The target was the lactose-specific phosphotransferase enzyme IIA component from Eubacteriales: MDYNTLAFSIIAEAGDAKSAAIEAARAALERDFAQAEACMEQCERSLSGAHQEQTDMLRAELSGNKQEVGLLMVHAQDHLSGAGLMRDMSGLIIELCKQIAKLEGEK

The starting binder was this nanobody, numbered sequentially along its chain: QLQLVESGGGLVQAGGSMRLSCAASGSIADYIMGWHRQAPGKQRELVAAIWFGIISYDDSVKGRFTISRDNTKNTVYLQMNSLKVEDTAVYYCARLADDGDPANYWGQGTQVTVSS

In silico complex, binder last:
Amino acid sequence: MDYNTLAFSIIAEAGDAKSAAIEAARAALERDFAQAEACMEQCERSLSGAHQEQTDMLRAELSGNKQEVGLLMVHAQDHLSGAGLMRDMSGLIIELCKQIAKLEGEK
Amino acid sequence: QLQLVESGGGLVQAGGSMRLSCAASGSIADYIMGWHRQAPGKQRELVAAIWFGIISYDDSVKGRFTISRDNTKNTVYLQMNSLKVEDTAVYYCARLADDGDPANYWGQGTQVTVSS
Repeated sequence: MDYNTLAFSIIAEAGDAKSAAIEAARAALERDFAQAEACMEQCERSLSGAHQEQTDMLRAELSGNKQEVGLLMVHAQDHLSGAGLMRDMSGLIIELCKQIAKLEGEK
Repeated sequence: QLQLVESGGGLVQAGGSMRLSCAASGSIADYIMGWHRQAPGKQRELVAAIWFGIISYDDSVKGRFTISRDNTKNTVYLQMNSLKVEDTAVYYCARLADDGDPANYWGQGTQVTVSS
């Protein structure tokens, strides 16, 4: 897989993770915590795929197969970082929704 | 909400050609557009992508497939030549996440079947 194809692949997986994180948060707002969990599992799978590609690239560099870093790969890393942040924020939103549902049930 | 609709799939003999189209309900000019495919029992994989002047192809299709787009029609194309049985898959059009819209958008897919 050439460097640009790798970058586009990372962007696609990061975008799938972002999409799943958004859907998870929306499911939690609707109190569908089973769906929220399923969406977060999909989010984690997509992130794991992107991180594996990133790890494989690093191992190739450490073995002396150095790659030039172009703007497209920088763009891809930016998307991956954003996906991780959205995963983390959606996790907090889900936890807040669970706490709200618990408090509503104690009334 | 952006809609992507693929068309042009079908049955073709090995060595043949086929052109896929993806019509978007909104602008594609500034976005990464891609074609992915999913063969039975396999994960969806990137086939080709285009972003401004940057085009990339998976090694398995280089020299045989060509991605292009017409921004005035909000349409992306995949010209597939010298088709092989292993190209058999559902082909999906995608508009990938960007700063202005963090979500990926996927079409429903079009089946391409290459018979020997």

Every statement about binding here came from a prediction, and the structures too were computed rather than measured.

The first candidate carried A103R in CDR3, and with it the binder was expected to bind more tightly. The alanine had only grazed the target's S19. Arginine reached further, laying its chain against target I22 and forming a salt bridge with E23, while the binder's P102 gained contact with target K18. Length and complementary charge probably both helped, and this became the baseline.

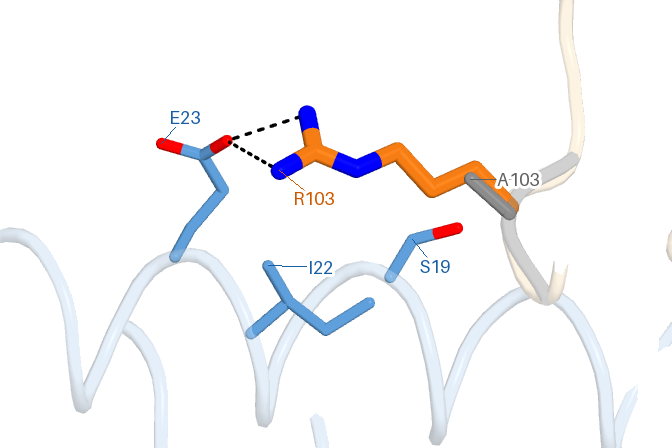
A103R beside target S19, I22 and E23, with the old side chain in gray, the new one in orange and target residues in blue. Only one of the repeated predictions is pictured each time, with dashes for its possible hydrogen bonds; a bond that most other predictions lack is treated as absent in the text.

Following A49L in CDR2, predicted binding was greatly reduced. Both side chains touched the target's F8, but with leucine the binder's L46, S56 and Y57 lost contacts with target S9, N4 and T5, respectively. The extra bulk may have wedged the surfaces apart.

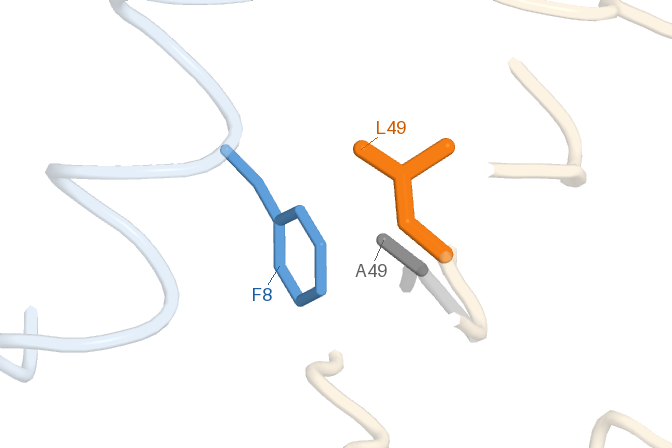
A49L beside target F8.

Next came I54H and S56T in CDR2, with A97N in CDR3. Predicted affinity worsened sharply. Histidine gave up the isoleucine's contact with target F8, and threonine lost the serine's hydrogen bond to the backbone of target T5. The asparagine added hydrogen bonds to target I11, K18 and H79, apparently without compensating. No single mutation could be blamed.

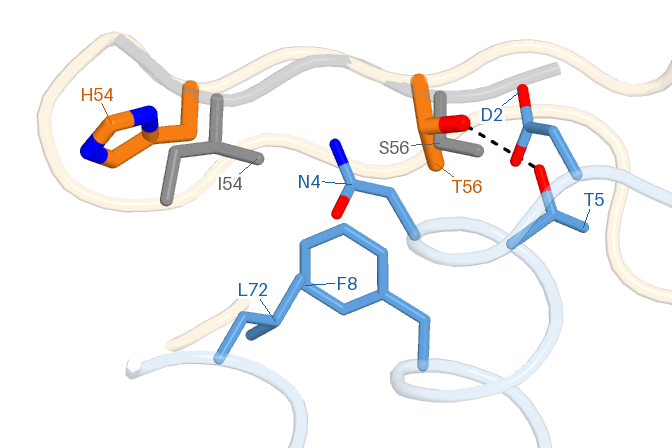
S56T and I54H with target D2, N4, T5, F8 and L72.

The modelled grip of the L96F variant neither tightened nor loosened. In CDR3, phenylalanine kept the leucine's contacts with target I11 and A12 and also reached F8. Touching more surface brought no evident gain, so leucine stayed.

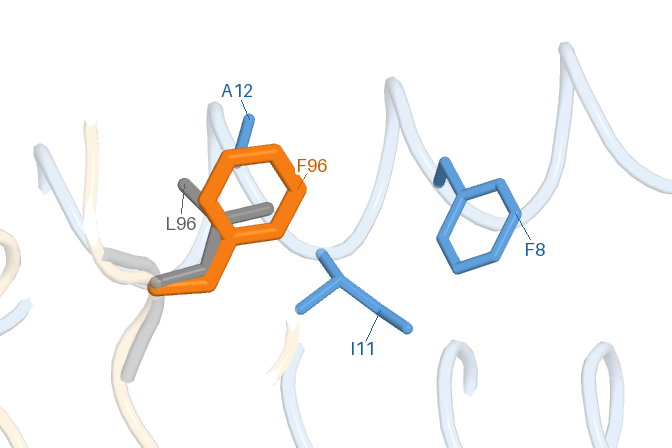
L96F with target F8, I11 and A12.

With P102G in CDR3, the binder was expected to bind less tightly. Proline had rested against target K18 and M86, whereas glycine only skimmed G15, K18 and H79. The binder's A97 gained contact with target H79, but its L96 left target I11. Lost packing or a more flexible loop could have been the cost.

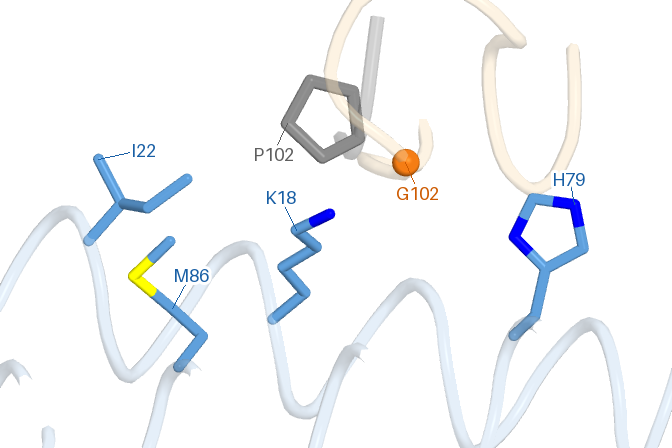
P102G with target K18, I22, H79 and M86.

Following N104S in CDR3, computed binding was greatly reduced. The asparagine had lain against target G15, hydrogen bonding to D16 and the backbone of A12, while its own backbone bonded to S19. The serine variant could not be placed reliably on the target, which suggested that this network helped to seat the binder.

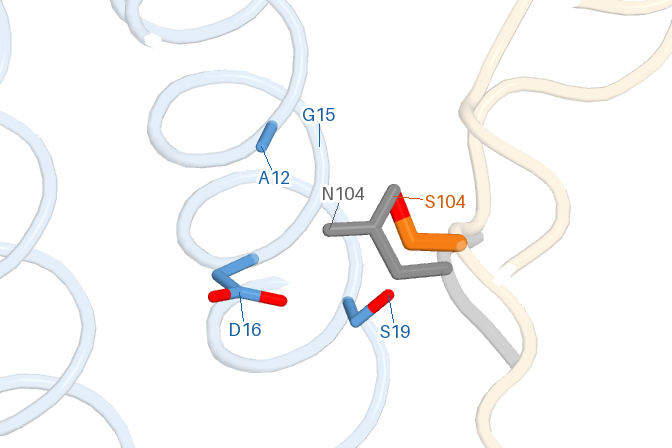
N104S with target A12, G15, D16 and S19.

Then came N104T at the same position. Predicted affinity fell steeply. Threonine preserved the contacts with target A12, G15 and S19 and even added a backbone hydrogen bond with G15, but the bond to D16 was gone. That pointed to the reach and geometry of the asparagine amide as important.

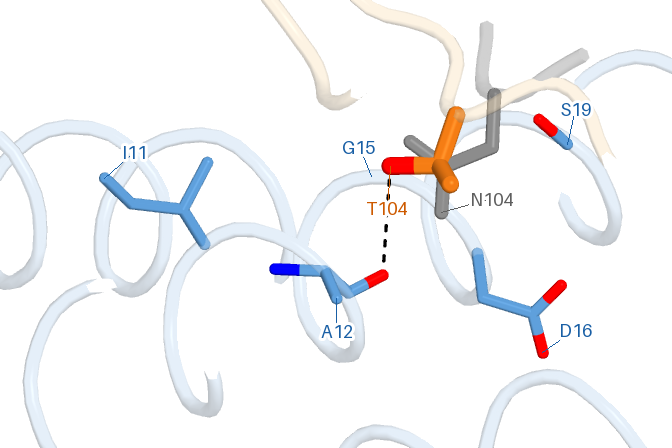
N104T with target I11, A12, G15, D16 and S19.

The modelled grip of the N104P variant loosened greatly, and no trustworthy arrangement of the complex emerged. Proline has no side-chain amide to offer target D16 and also constrains the backbone, either of which could have mattered.

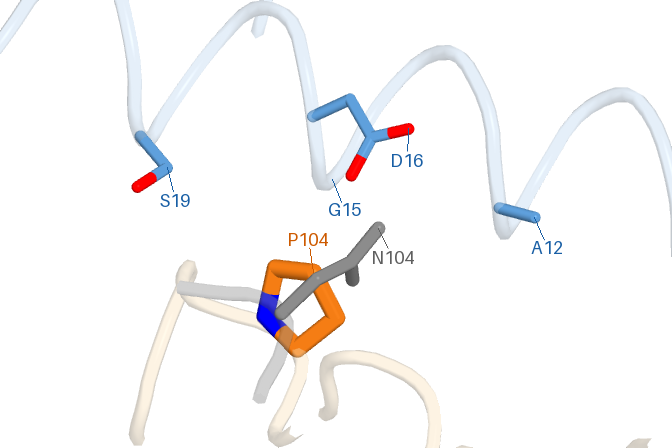
N104P with target A12, G15, D16 and S19.

With P102S, the binder was expected to bind less tightly. Serine still touched target K18 and M86, although the binder's framework D59 lost a hydrogen bond to the backbone of target M1. The local contacts did not explain the decline; perhaps proline's rigidity was useful in this version of CDR3.

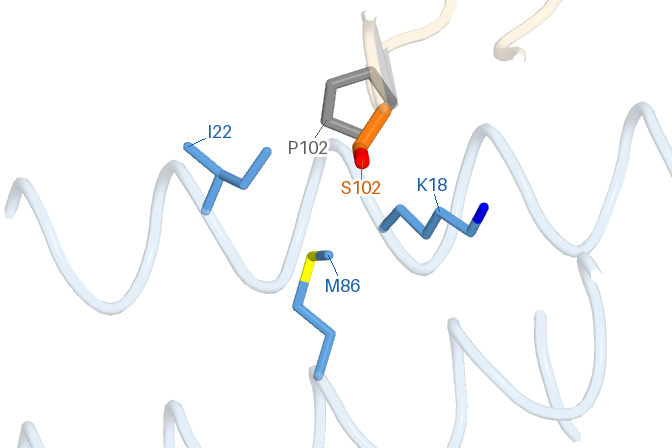
P102S with target K18, I22 and M86.

Following S56G in CDR2, predicted binding was enhanced. Serine had sat against target N4, T5 and F8 and hydrogen bonded to T5, while glycine merely brushed T5 and F8. Those losses did not account for a gain, though less bulk or a freer backbone may have let CDR2 settle more comfortably. S56G joined A103R in the baseline.

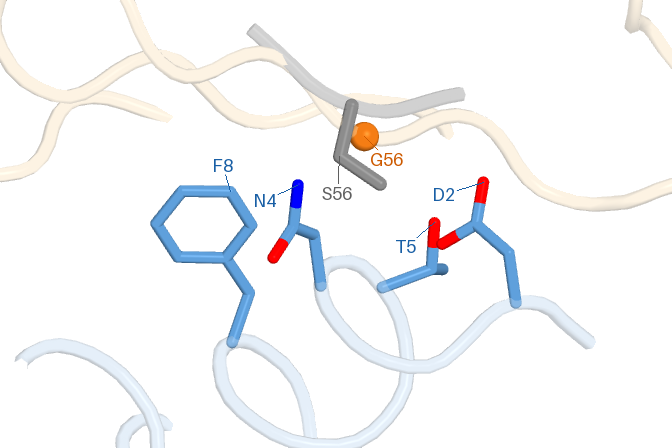
S56G with target D2, N4, T5 and F8.

P102G was then tried on this new baseline. Predicted affinity was about maintained. As before, glycine gave up the proline's packing with target K18 and M86, and binder A97 met target H79; the framework's W106 also lost its hydrogen bond to target D16. The mutation was not kept here, but its cost seemed to depend on the rest of the binder.

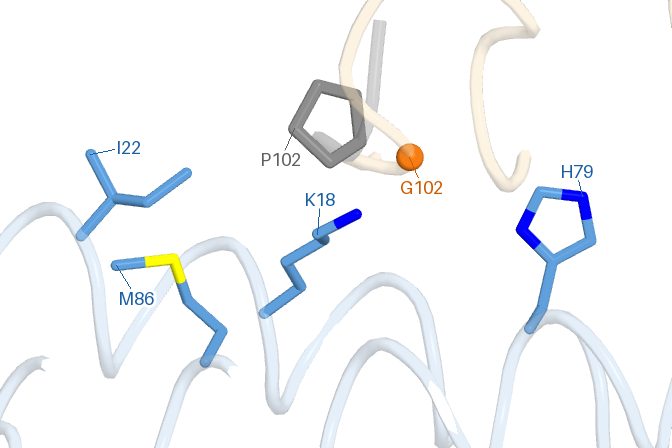
P102G with target K18, I22, H79 and M86.

The computed grip of the L96Q variant loosened. Glutamine kept the contact with target A12 but lost the one with I11. A polar amide was probably a poorer match than leucine for this hydrophobic stretch of helix.

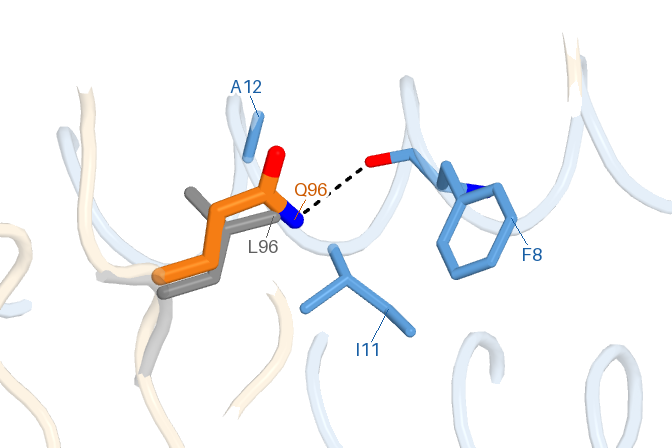
L96Q with target F8, I11 and A12.

With Y31H in CDR1 and D99E and P102G in CDR3, the binder was expected to bind more tightly. Neither residue at binder position 31 made a lasting contact. D99 had sat near the target's D78, negative against negative, and the longer glutamate escaped that pairing and hydrogen bonded to target H75. Glycine again shed the proline's packing, while binder W51 and A97 gained contact with target H75 and H79, respectively, and the backbone of binder D101 bonded to target K18. Binder L96 lost target I11, and W106 its bond to target D16. Glutamate was a plausible contributor, but it was never tested alone, and P102G by itself had also removed the charge conflict. All three mutations entered the baseline.

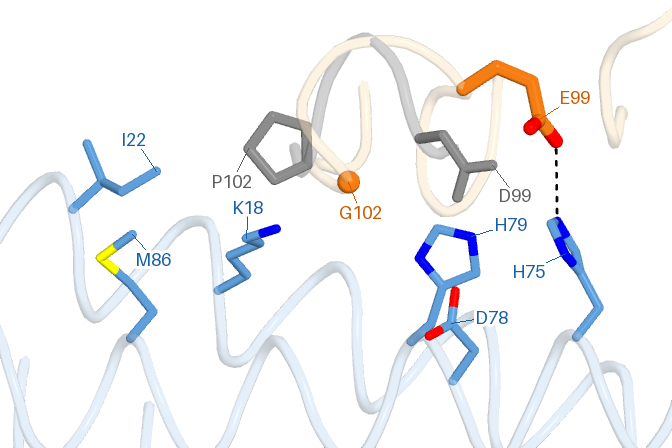
P102G and D99E with target K18, I22, H75, D78, H79 and M86.

Following L96W, predicted binding was greatly reduced. Leucine by now touched only target A12, and tryptophan spread over F8 and I11 as well. However, the binder's W51 and E99 both lost hold of target H75, as though the large ring had displaced its neighbours.

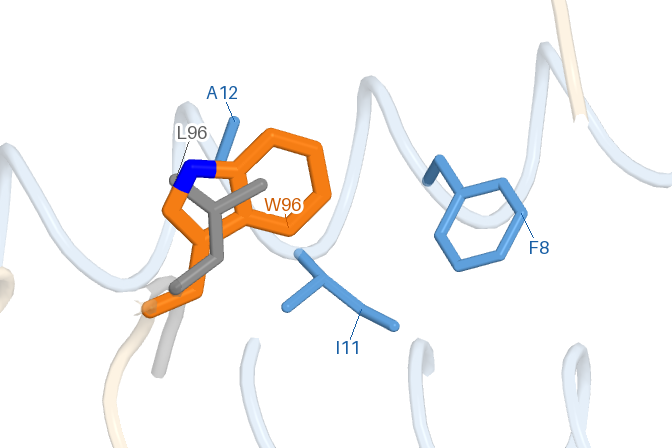
L96W with target F8, I11 and A12.

The next candidate carried D101T in CDR3. Computed affinity held about level. Both residues hydrogen bonded to target K18 through their backbone, which probably explained why the side chain mattered little. The baseline kept aspartate.

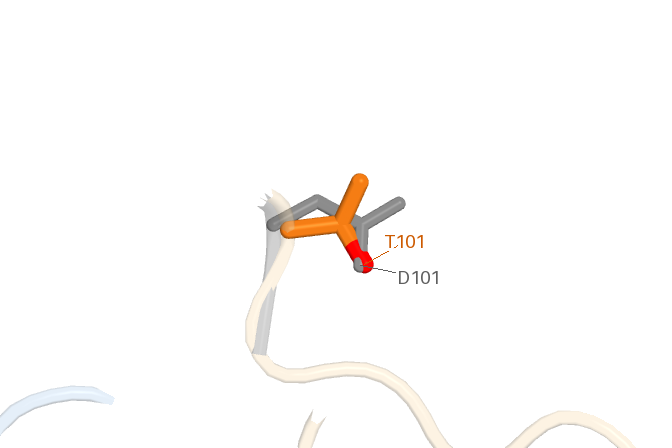
D101T, with no target residue near enough to be drawn.

The modelled grip of the E99I variant loosened greatly. Isoleucine could not replace the glutamate's hydrogen bond to target H75 and scarcely reached H75 or H79. Despite new hydrogen bonds elsewhere, binder W51 parted from target H75, D101 from target K18 and R103 from target E23. The glutamate may therefore have helped to position the whole loop.

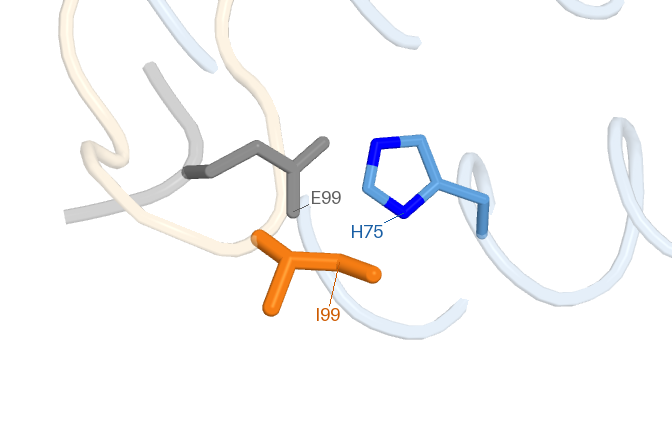
E99I beside target H75.

With I55V in CDR2 and E99Y and G102D in CDR3, the binder was expected to bind much less tightly. Binder position 55 stayed at the fringe of target N4 and F8. The new aspartate formed a salt bridge with target K18, but binder D101 lost its bond to that lysine, and tyrosine did not keep the bond to target H75. This echoed E99I, although the mutations' effects could not be separated.

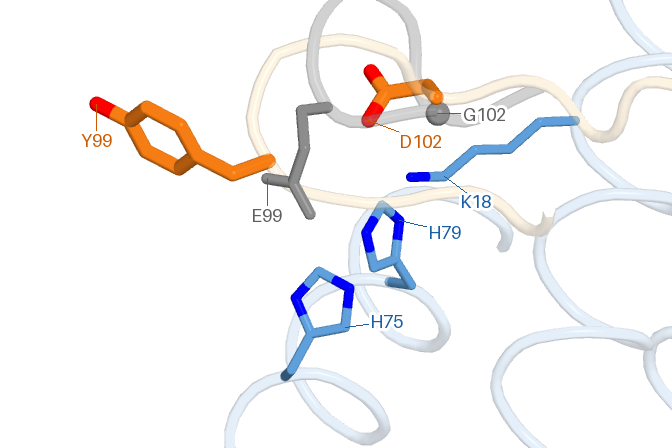
G102D and E99Y with target K18, H75 and H79.

Following R103W, computed binding dropped sharply. Arginine had lain along target S19 and I22 and paired with E23, despite the positive R26 nearby. Tryptophan instead met target A12 in a shifted complex, where binder L46 and I54 came off target F8. Bulk apparently could not stand in for a flexible, charged side chain.

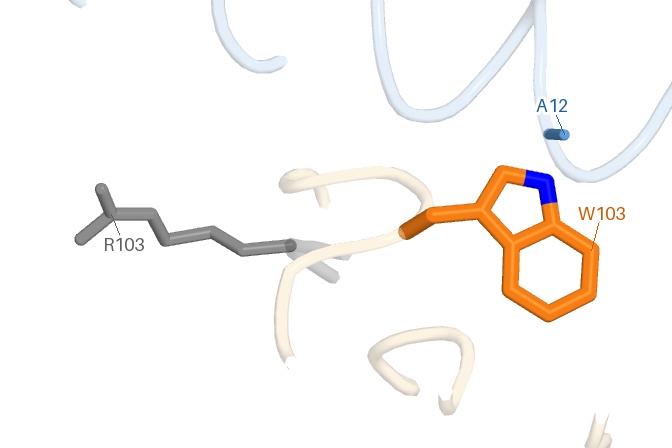
R103W beside target A12, with the old binder laid onto the new pose.

N104S was then revisited on the current baseline. Predicted affinity worsened, though less severely than before. Serine stayed against target G15 but lost the hydrogen bonds to A12, D16 and S19. Binder W106 regained a bond to target D16, which seemingly did not make up for the asparagine.

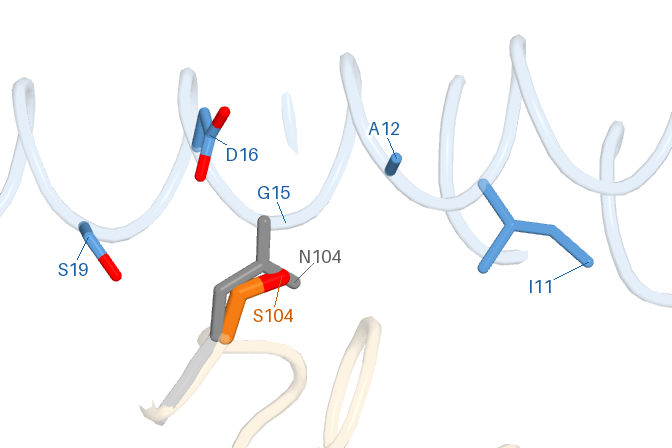
N104S with target I11, A12, G15, D16 and S19.

The best design overall thus carried Y31H, S56G, D99E, P102G and A103R. It was predicted to bind far better than the starting nanobody, with a confidently modelled interface, and this was its sequence: QLQLVESGGGLVQAGGSMRLSCAASGSIADHIMGWHRQAPGKQRELVAAIWFGIIGYDDSVKGRFTISRDNTKNTVYLQMNSLKVEDTAVYYCARLADEGDGRNYWGQGTQVTVSS

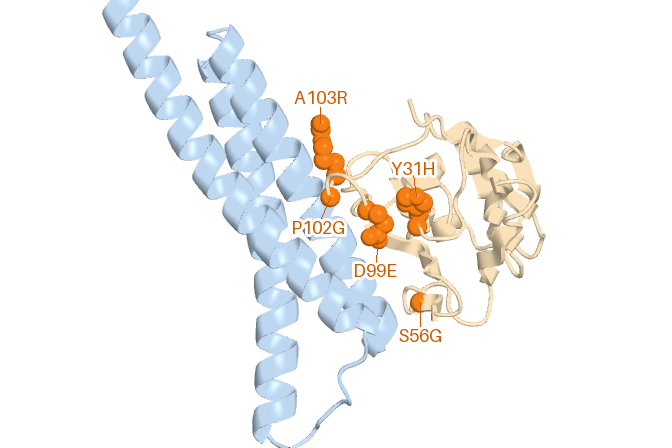
The whole final complex, with the target in pale blue, the binder in pale orange and the side chains that differ from the start as orange spheres.

So what did this target want from a binder? Around its F8, I11 and A12, the predictions favored hydrophobic cover, supplied by binder I32, L46, A49, W51, I54 and L96. Size mattered there. Alanine was preferred to leucine at 49 and glycine to serine at 56, while position 96 accepted leucine or phenylalanine but fared worse with glutamine and far worse with tryptophan.

On the target's more polar surface, the predictions favored specific partners in CDR3: asparagine at 104 for target D16 and the A12 backbone, arginine at 103 for target I22 and E23, and glutamate at 99 for target H75. Binder position 101 worked through its backbone and tolerated threonine, and the value of glycine at 102 depended on the accompanying mutations. What the predictions argued against was adding bulk where the fit seemed already snug, and trading those polar partners for side chains that could not make the same bonds, even when new contacts appeared elsewhere.